# Recognition of a tail assembly chaperone by a nanobody

The nanobody covers a mostly helical surface of its target, a tail assembly chaperone. Aromatic and aliphatic side chains there form a hydrophobic patch, beside a helix where alanine and glycine leave the backbone accessible. Charged residues lie around the edge.

Target sequence: MDADDAAAAAAEREALNKAVVTLEWKGQTFTLPKRRGRWPTKAAREFARGNHLEGIAVILGDEAYARLEELCPVVDDLNEFADYAGEKIQSECVS

Starting nanobody: QVQLVESGGGLVQAGGSLRLSCAASGFTIVWYPMGWYRQAPGKQRELVAAITVLGSTIYGDSVKGRFTISRGNAKNTVYLQMNSLSVEDTAVYYCARFKAEEDVGNSSSDDTYWGQGTQVTVSS

Predicted structure:
Amino acid sequence: MDADDAAAAAAEREALNKAVVTLEWKGQTFTLPKRRGRWPTKAAREFARGNHLEGIAVILGDEAYARLEELCPVVDDLNEFADYAGEKIQSECVS
Amino acid sequence: QVQLVESGGGLVQAGGSLRLSCAASGFTIVWYPMGWYRQAPGKQRELVAAITVLGSTIYGDSVKGRFTISRGNAKNTVYLQMNSLSVEDTAVYYCARFKAEEDVGNSSSDDTYWGQGTQVTVSS
Repeated sequence: MDADDAAAAAAEREALNKAVVTLEWKGQTFTLPKRRGRWPTKAAREFARGNHLEGIAVILGDEAYARLEELCPVVDDLNEFADYAGEKIQSECVS
Repeated sequence: QVQLVESGGGLVQAGGSLRLSCAASGFTIVWYPMGWYRQAPGKQRELVAAITVLGSTIYGDSVKGRFTISRGNAKNTVYLQMNSLSVEDTAVYYCARFKAEEDVGNSSSDDTYWGQGTQVTVSS
């Protein structure tokens, strides 16, 4: 790989590190990093322990999660959001 | 209701390839470690491959380099690509959803959901 190709690859990687996936849910916008490698390490720990809803909360951050909780008064609502977010992640997130 | 439905099994000649699919319903696979186990006649069920929420993969020693686990974009499906098959790969293959990564190596966990299995038979 010559120097020009290496520079282009590095720039593309940097752009991906800054990219977000946008979630639209009940009139509100939520974002999460497009690259799974940019997810918070606390979230990865929660997923490894089987606490997937807490992992999602960590990814969104406190302010966004507080907004989500107002939209999700019961557990079924939050599970519906998690399913929606999962489909977007599956189609849009990369490593 | 959580369901896992395997497909893609069958009879294949040694040296051949197969791709197994596990269609999941009742949950979104992205939030759970997912994997494949297999059980040959007279043997204990053994881990074949797993993929974590963050995308890390784990393989049984006997399948490393020959099998690849992946998740299908937008299809809620886990795949197992099996190459260079031999008679020793003959087994029923089960898709699994694990609660936590520690459950991946523990086929006895009560929190694991299993599919019905699909038969893979490798002829010499």

All structures and outcomes here are computed predictions, untested by experiment. Numbering is sequential along each chain and follows no antibody scheme. Each design makes one mutation in the parent, the best design so far, and only a mutation that improves on the parent is carried forward.

## 1. Leu54 to Trp

Leu54, in the binder's CDR2, rests against the target's Arg36 and Ala44. The tryptophan variant is set against the parent, and its predicted binding is inferior. No reliable bound arrangement emerges, perhaps because the rigid indole is too large for this site. Leucine stays.

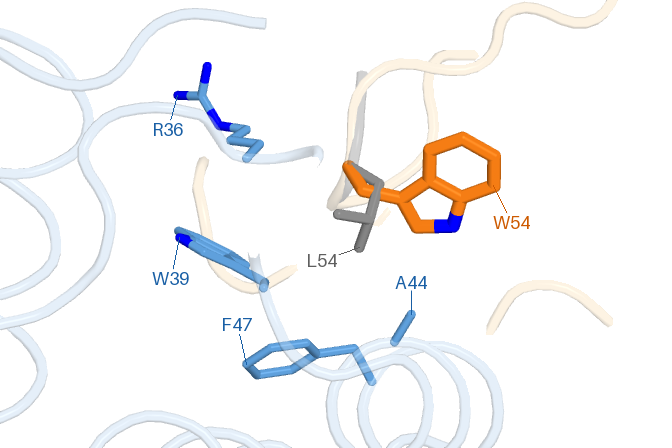
Leu54 to Trp, with the old side chain in gray, the new one in orange, and target residues Arg36, Trp39, Ala44 and Phe47 in blue. Here and below, any dashes link polar atoms that lie close in one sampled model; the discussion ignores those that don't recur across predictions.

## 2. Val53 to Ile

The neighboring CDR2 residue, Val53, lies against the target's Phe47. In a word, the prediction for isoleucine is worse. The nanobody can no longer be placed with confidence, which suggests little room for an extra carbon beside the phenyl ring. Valine stays.

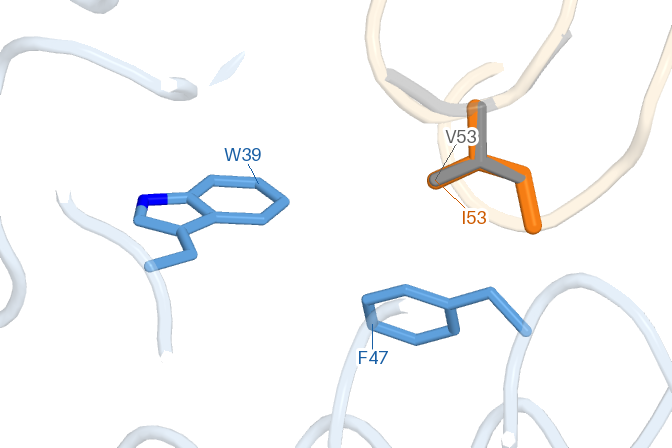
Val53 to Ile, with the target's Trp39 and Phe47.

## 3. Thr28 to Leu

Thr28, in CDR1, hydrogen-bonds to the target's Asp83 and touches its Gly86. As far as predicted binding goes, leucine is detrimental. Its contacts are uncertain, but a larger, purely nonpolar side chain probably makes a poor neighbor for the carboxylate. The mutation is dropped.

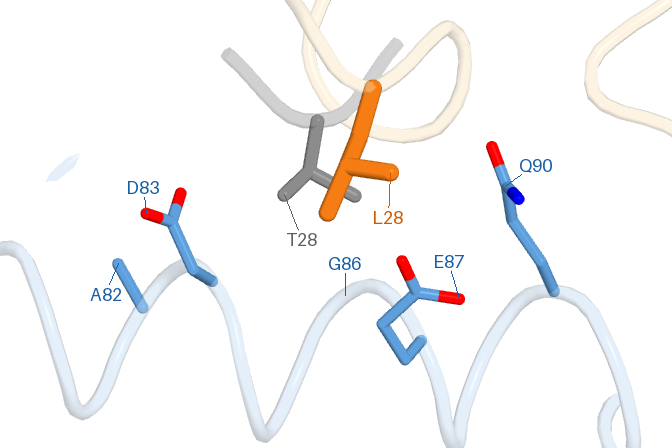
Thr28 to Leu, with the target's Asp83, Gly86 and Glu87.

## 4. Thr28 to Ser

Serine keeps the hydroxyl of Thr28 and removes its methyl group, next to the target's Asp83 and Gly86. Relative to the parent, predicted binding improves. Ser28 only grazes target residues Ala82, Asp83, Gly86 and Glu87, and the hydrogen bond is gone. No strong new contact explains the gain, though a smaller residue may let the loop settle more easily against the helix. This design becomes the parent.

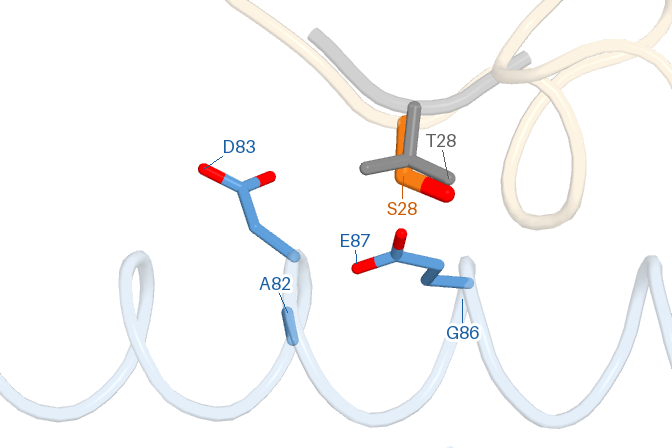
Thr28 to Ser, with the target's Ala82, Asp83, Gly86 and Glu87.

## 5. Trp31 to Tyr

Trp31, in CDR1, nestles among the target's Phe47, Ile56, Ala82, Ala85 and Ile89. It donates a hydrogen bond to the backbone of Ala82, while its own backbone bonds to the target's His52. Set against the parent, the tyrosine variant is indistinguishable in predicted binding.

Tyr31 covers much the same patch and hydrogen-bonds to the target backbone at Ala82 and Gly86, although the binder's Tyr32 loses touch with His52. Another aromatic ring bearing a donor can apparently do the same job. The parent keeps tryptophan.

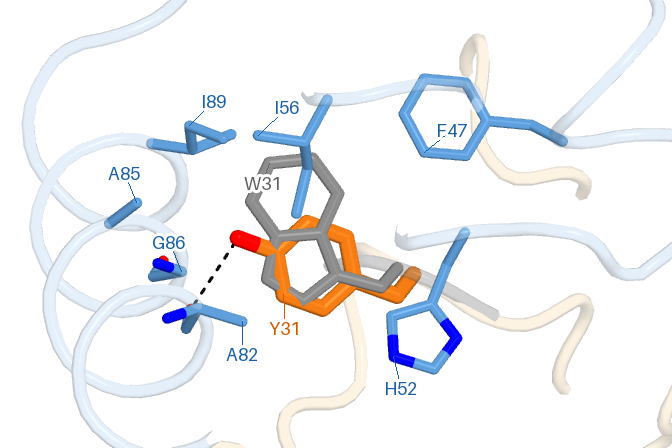
Trp31 to Tyr, with the target's Phe47, His52, Ile56, Ala82, Gly86 and Ile89.

## 6. Trp31 to Phe

Phenylalanine offers the hydrophobic patch around Trp31 a smaller ring, with no donor for the target's Ala82. The computed result is, in short, far worse. No dependable complex is obtained. Since tyrosine is tolerated and differs only by a hydroxyl, hydrogen bonding to the target backbone probably helps seat the ring. Tryptophan stays.

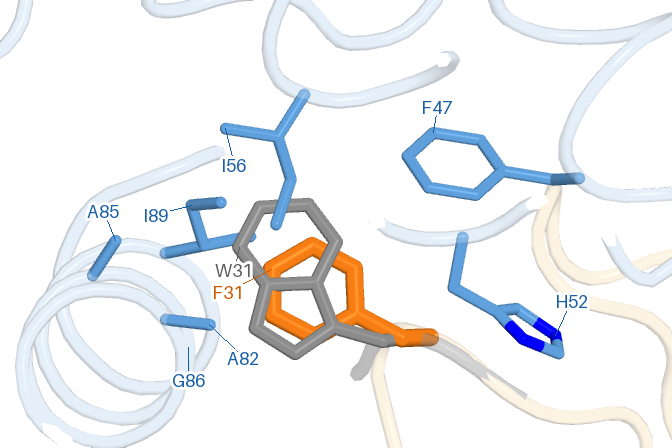
Trp31 to Phe, with the target's Phe47, Ile56, Ala82, Ala85 and Ile89.

## 7. Val30 to Phe

Val30, in CDR1, meets the target's Gly86, Ile89 and Gln90. For modelled binding, phenylalanine is detrimental. Phe30 still reaches Ile89 and Gln90 but leaves Gly86, and the binder's Leu54 parts from the target's Arg36. The larger ring may hold the nanobody slightly off the surface. Valine is retained.

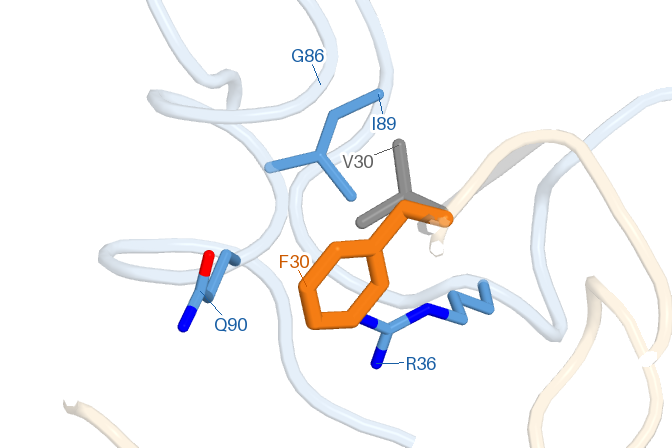
Val30 to Phe, with the target's Arg36, Gly86, Ile89 and Gln90.

## 8. Tyr32 to Arg

Tyr32, also in CDR1, leans on the target's His52. With arginine in its place, predicted binding persists essentially unchanged. Arg32 merely brushes the target's Gly50 and His52, while the binder's Trp31 now packs against that histidine, possibly making up the difference. The parent stands.

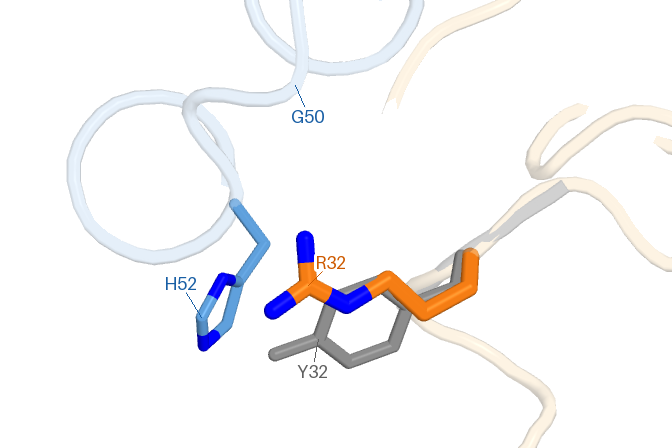
Tyr32 to Arg, with the target's Gly50 and His52.

## 9. Lys99 to Asn

Lys99, in CDR3, hydrogen-bonds through its backbone to the target's His52. When the asparagine variant is compared with the parent, its computed binding is about the same. Asn99 preserves the backbone bond and adds a side-chain bond to His52. The addition may only repay the cost of taking both polar groups out of water. Lysine stays.

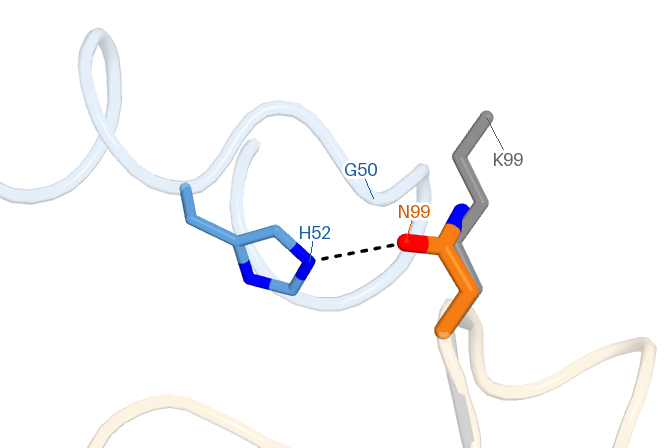
Lys99 to Asn, with the target's Gly50 and His52.

## 10. Trp31 to Arg

Arginine puts a flexible, charged donor where Trp31 contacts the target's Phe47, Ile56 and Ile89 and bonds to its Ala82 backbone. Two words sum up the prediction: much worse. The variant has no well-defined position on the target. Burying a charge in this hydrophobic patch is probably costly, and a donor alone seems insufficient. The mutation is discarded.

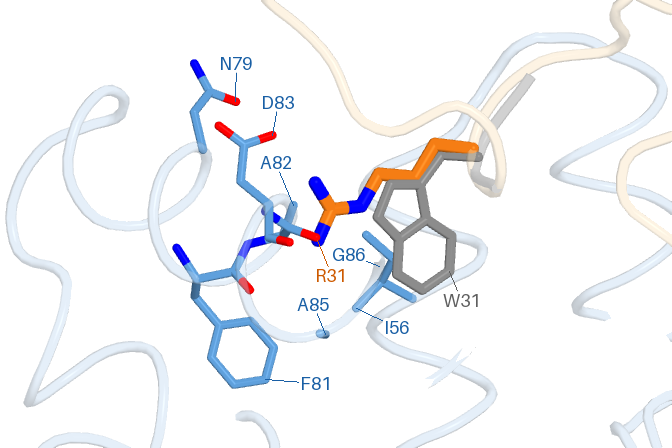
Trp31 to Arg, superimposed on the parent's pose, with the target's Ile56, Phe81, Ala82, Asp83 and Ala85.

## 11. Leu54 to Val

In the present parent, Leu54 touches the target's Arg36, Trp39 and Ala44. Where predicted binding is concerned, valine is neutral. The shorter side chain reaches only Ala44, so a modest hydrophobic contact appears enough to match leucine. The parent is unchanged.

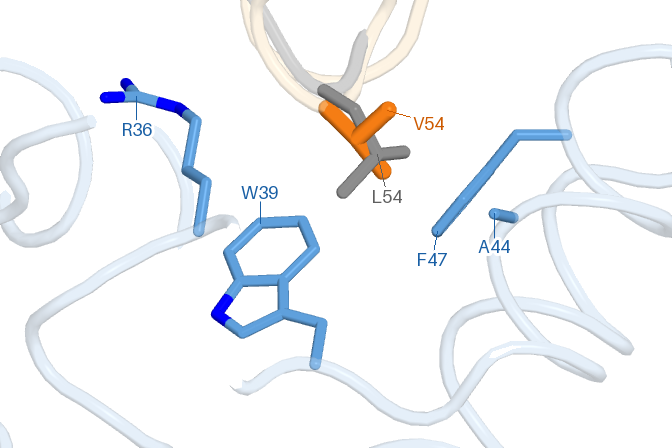
Leu54 to Val, with the target's Arg36, Trp39, Ala44 and Phe47.

## 12. Ala100 to Ser

Ala100, in CDR3, sits against the target's Arg49. With serine here, computed binding improves on the parent. Ser100 touches the same arginine and shows no new hydrogen bond, so the contacts leave the gain unexplained. A small polar residue may simply suit this charged edge. Ser100 is carried forward alongside Ser28.

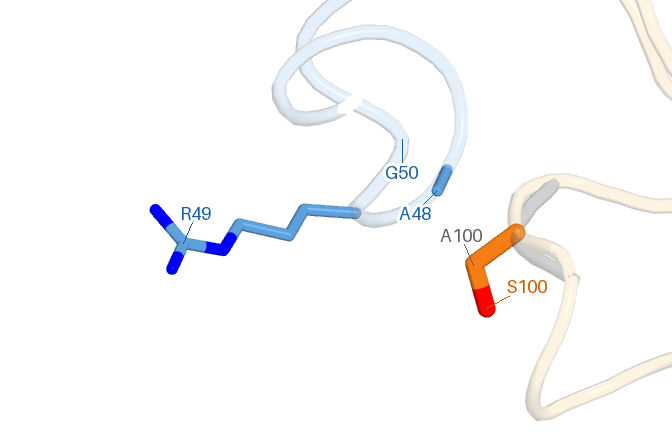
Ala100 to Ser, with the target's Ala48, Arg49 and Gly50.

## 13. Leu54 to Met

Methionine replaces the branched side chain of Leu54 with a longer, unbranched one beside the target's Arg36, Trp39 and Ala44. Set against the parent, this variant has superior predicted binding. Met54 has the same partners, so any advantage probably lies in fit: a flexible chain can follow the surface in ways that leucine, valine and tryptophan may not. Met54 joins the parent.

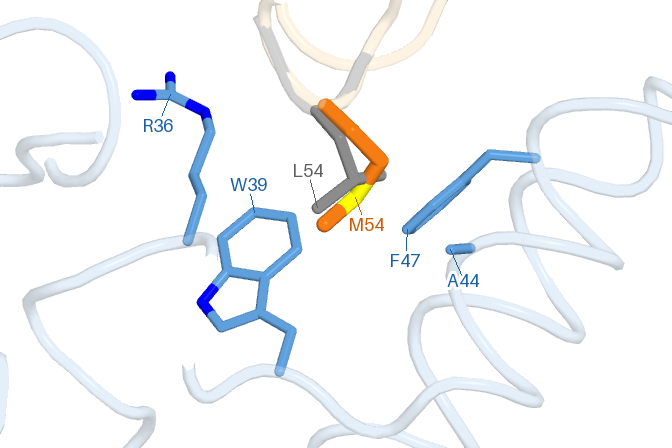
Leu54 to Met, with the target's Arg36, Trp39, Ala44 and Phe47.

## 14. Ser28 to Pro

The binder's Ser28 now makes only glancing contact with the target's Asp83, Gly86 and Glu87. The predicted effect of proline is, in a word, neutral. Pro28 lies more closely against Asp83 and Gly86. As it matches serine without a hydroxyl, compactness seems to matter more here than hydrogen bonding. Serine stays.

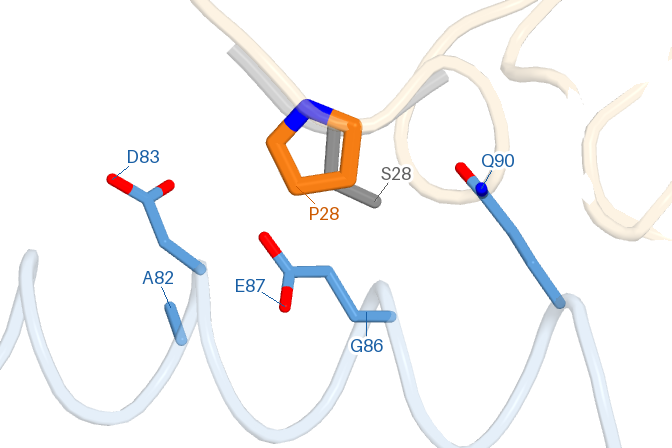
Ser28 to Pro, with the target's Asp83, Gly86 and Glu87.

## 15. Gly55 to Glu

Gly55, in CDR2, has no consistent contact with the target. As far as expected binding goes, glutamate is beneficial. Glu55 lies along the target's Arg36, forms a salt bridge with it, and hydrogen-bonds to the target's Ser95. The binder's framework Arg71 also ceases to sit close to Arg36. Exchanging a like-charge encounter for an attractive pair is the likely source of the gain, and this design becomes the parent.

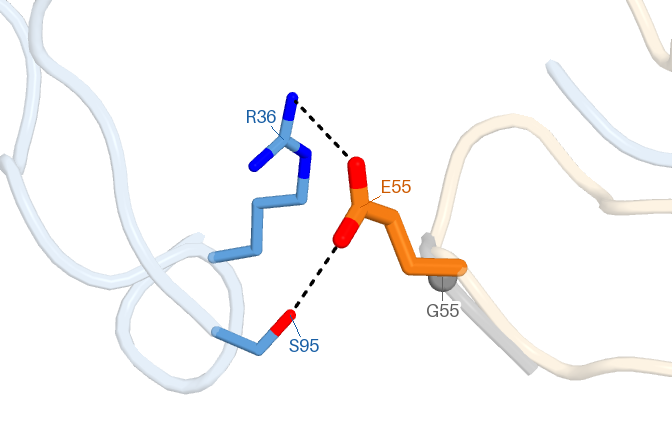
Gly55 to Glu, with the target's Arg36 and Ser95.

## 16. Ile58 to Thr

Ile58, further along CDR2, makes no lasting contact with the target. On mutation to threonine, predicted binding remains level with the parent. Thr58 likewise finds no regular partner. The bond from the binder's Glu55 to the target's Ser95 disappears, which suggests that it contributes little. Isoleucine is kept.

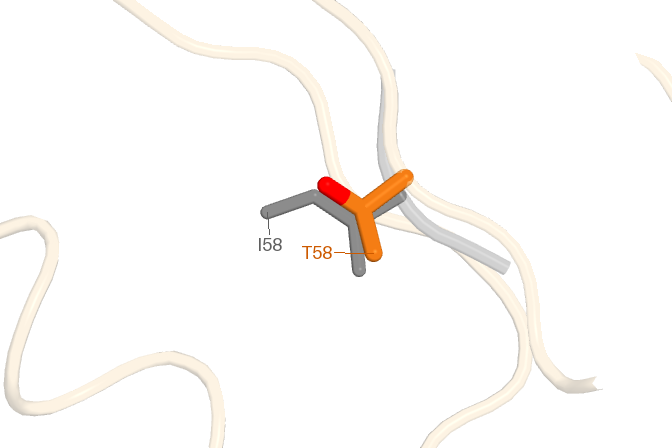
Ile58 to Thr, with no target residue near enough to be drawn.

## 17. Trp31 to Phe in the current parent

This mutation recurs in a parent that has since acquired Met54, Glu55 and Ser100. Here Trp31 contacts the target's Phe47, His52, Ile56, Ala82, Ala85, Gly86 and Ile89, and bonds to the Ala82 backbone. Compared with this parent, the phenylalanine variant is inferior in predicted binding.

Phe31 touches all the same residues but lacks the hydrogen bond, again pointing to the value of a donor on the ring. The binder's Glu55 also loses its bond to the target's Ser95. The penalty is milder than in design 6, perhaps because the intervening mutations together help hold the nanobody in place. Tryptophan stays.

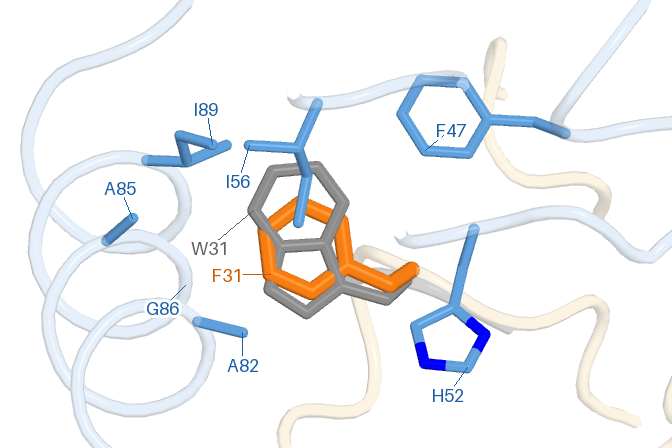
Trp31 to Phe in the later parent, with the target's Phe47, His52, Ile56, Ala82 and Ile89.

## The final design and what the target favors

The best overall is design 15, which combines Thr28 to Ser, Leu54 to Met, Gly55 to Glu and Ala100 to Ser. Its predicted binding is far better than that of the starting nanobody, and its interface is modelled with confidence.

Final nanobody: QVQLVESGGGLVQAGGSLRLSCAASGFSIVWYPMGWYRQAPGKQRELVAAITVMESTIYGDSVKGRFTISRGNAKNTVYLQMNSLSVEDTAVYYCARFKSEEDVGNSSSDDTYWGQGTQVTVSS

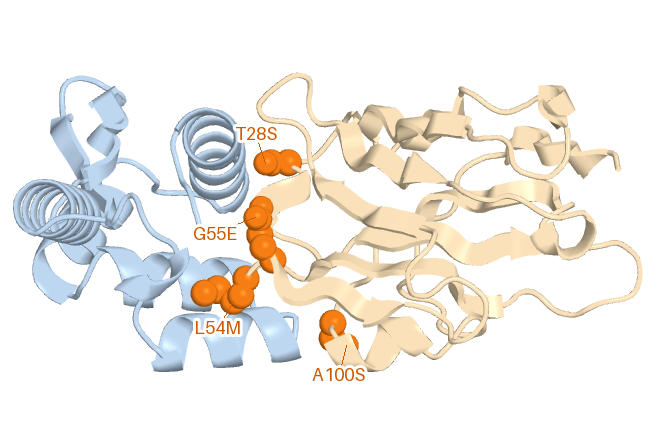
The final complex, with the target in pale blue, the binder in pale orange, and side chains that differ from the start as orange spheres.

The predictions favor an interface built around binder position 31, with an aromatic ring that covers the target's Phe47, Ile56 and Ile89 and donates a hydrogen bond to its Ala82 backbone. Tryptophan serves, and tyrosine matches it in the parent where it is tried. Compact valines at binder positions 30 and 53 flank this ring. Near the target's Arg36, the preference is for flexible, hydrophobic methionine at binder position 54 and negatively charged glutamate at 55.

At the edges, small binder residues are favored: serine or proline at 28, and serine at 100. Backbone hydrogen bonds complete the modelled interface, joining the binder's Gly72 and Ala74 to the target's Gln90, and the binder's Glu101 to the target's Ala48.

The predictions argue against added bulk at binder positions 28, 30 and 53, a large rigid ring at 54, and either a positive charge or a ring without a donor at 31. The mutations tried at 32, 58 and 99 make little computed difference, even when one adds a hydrogen bond.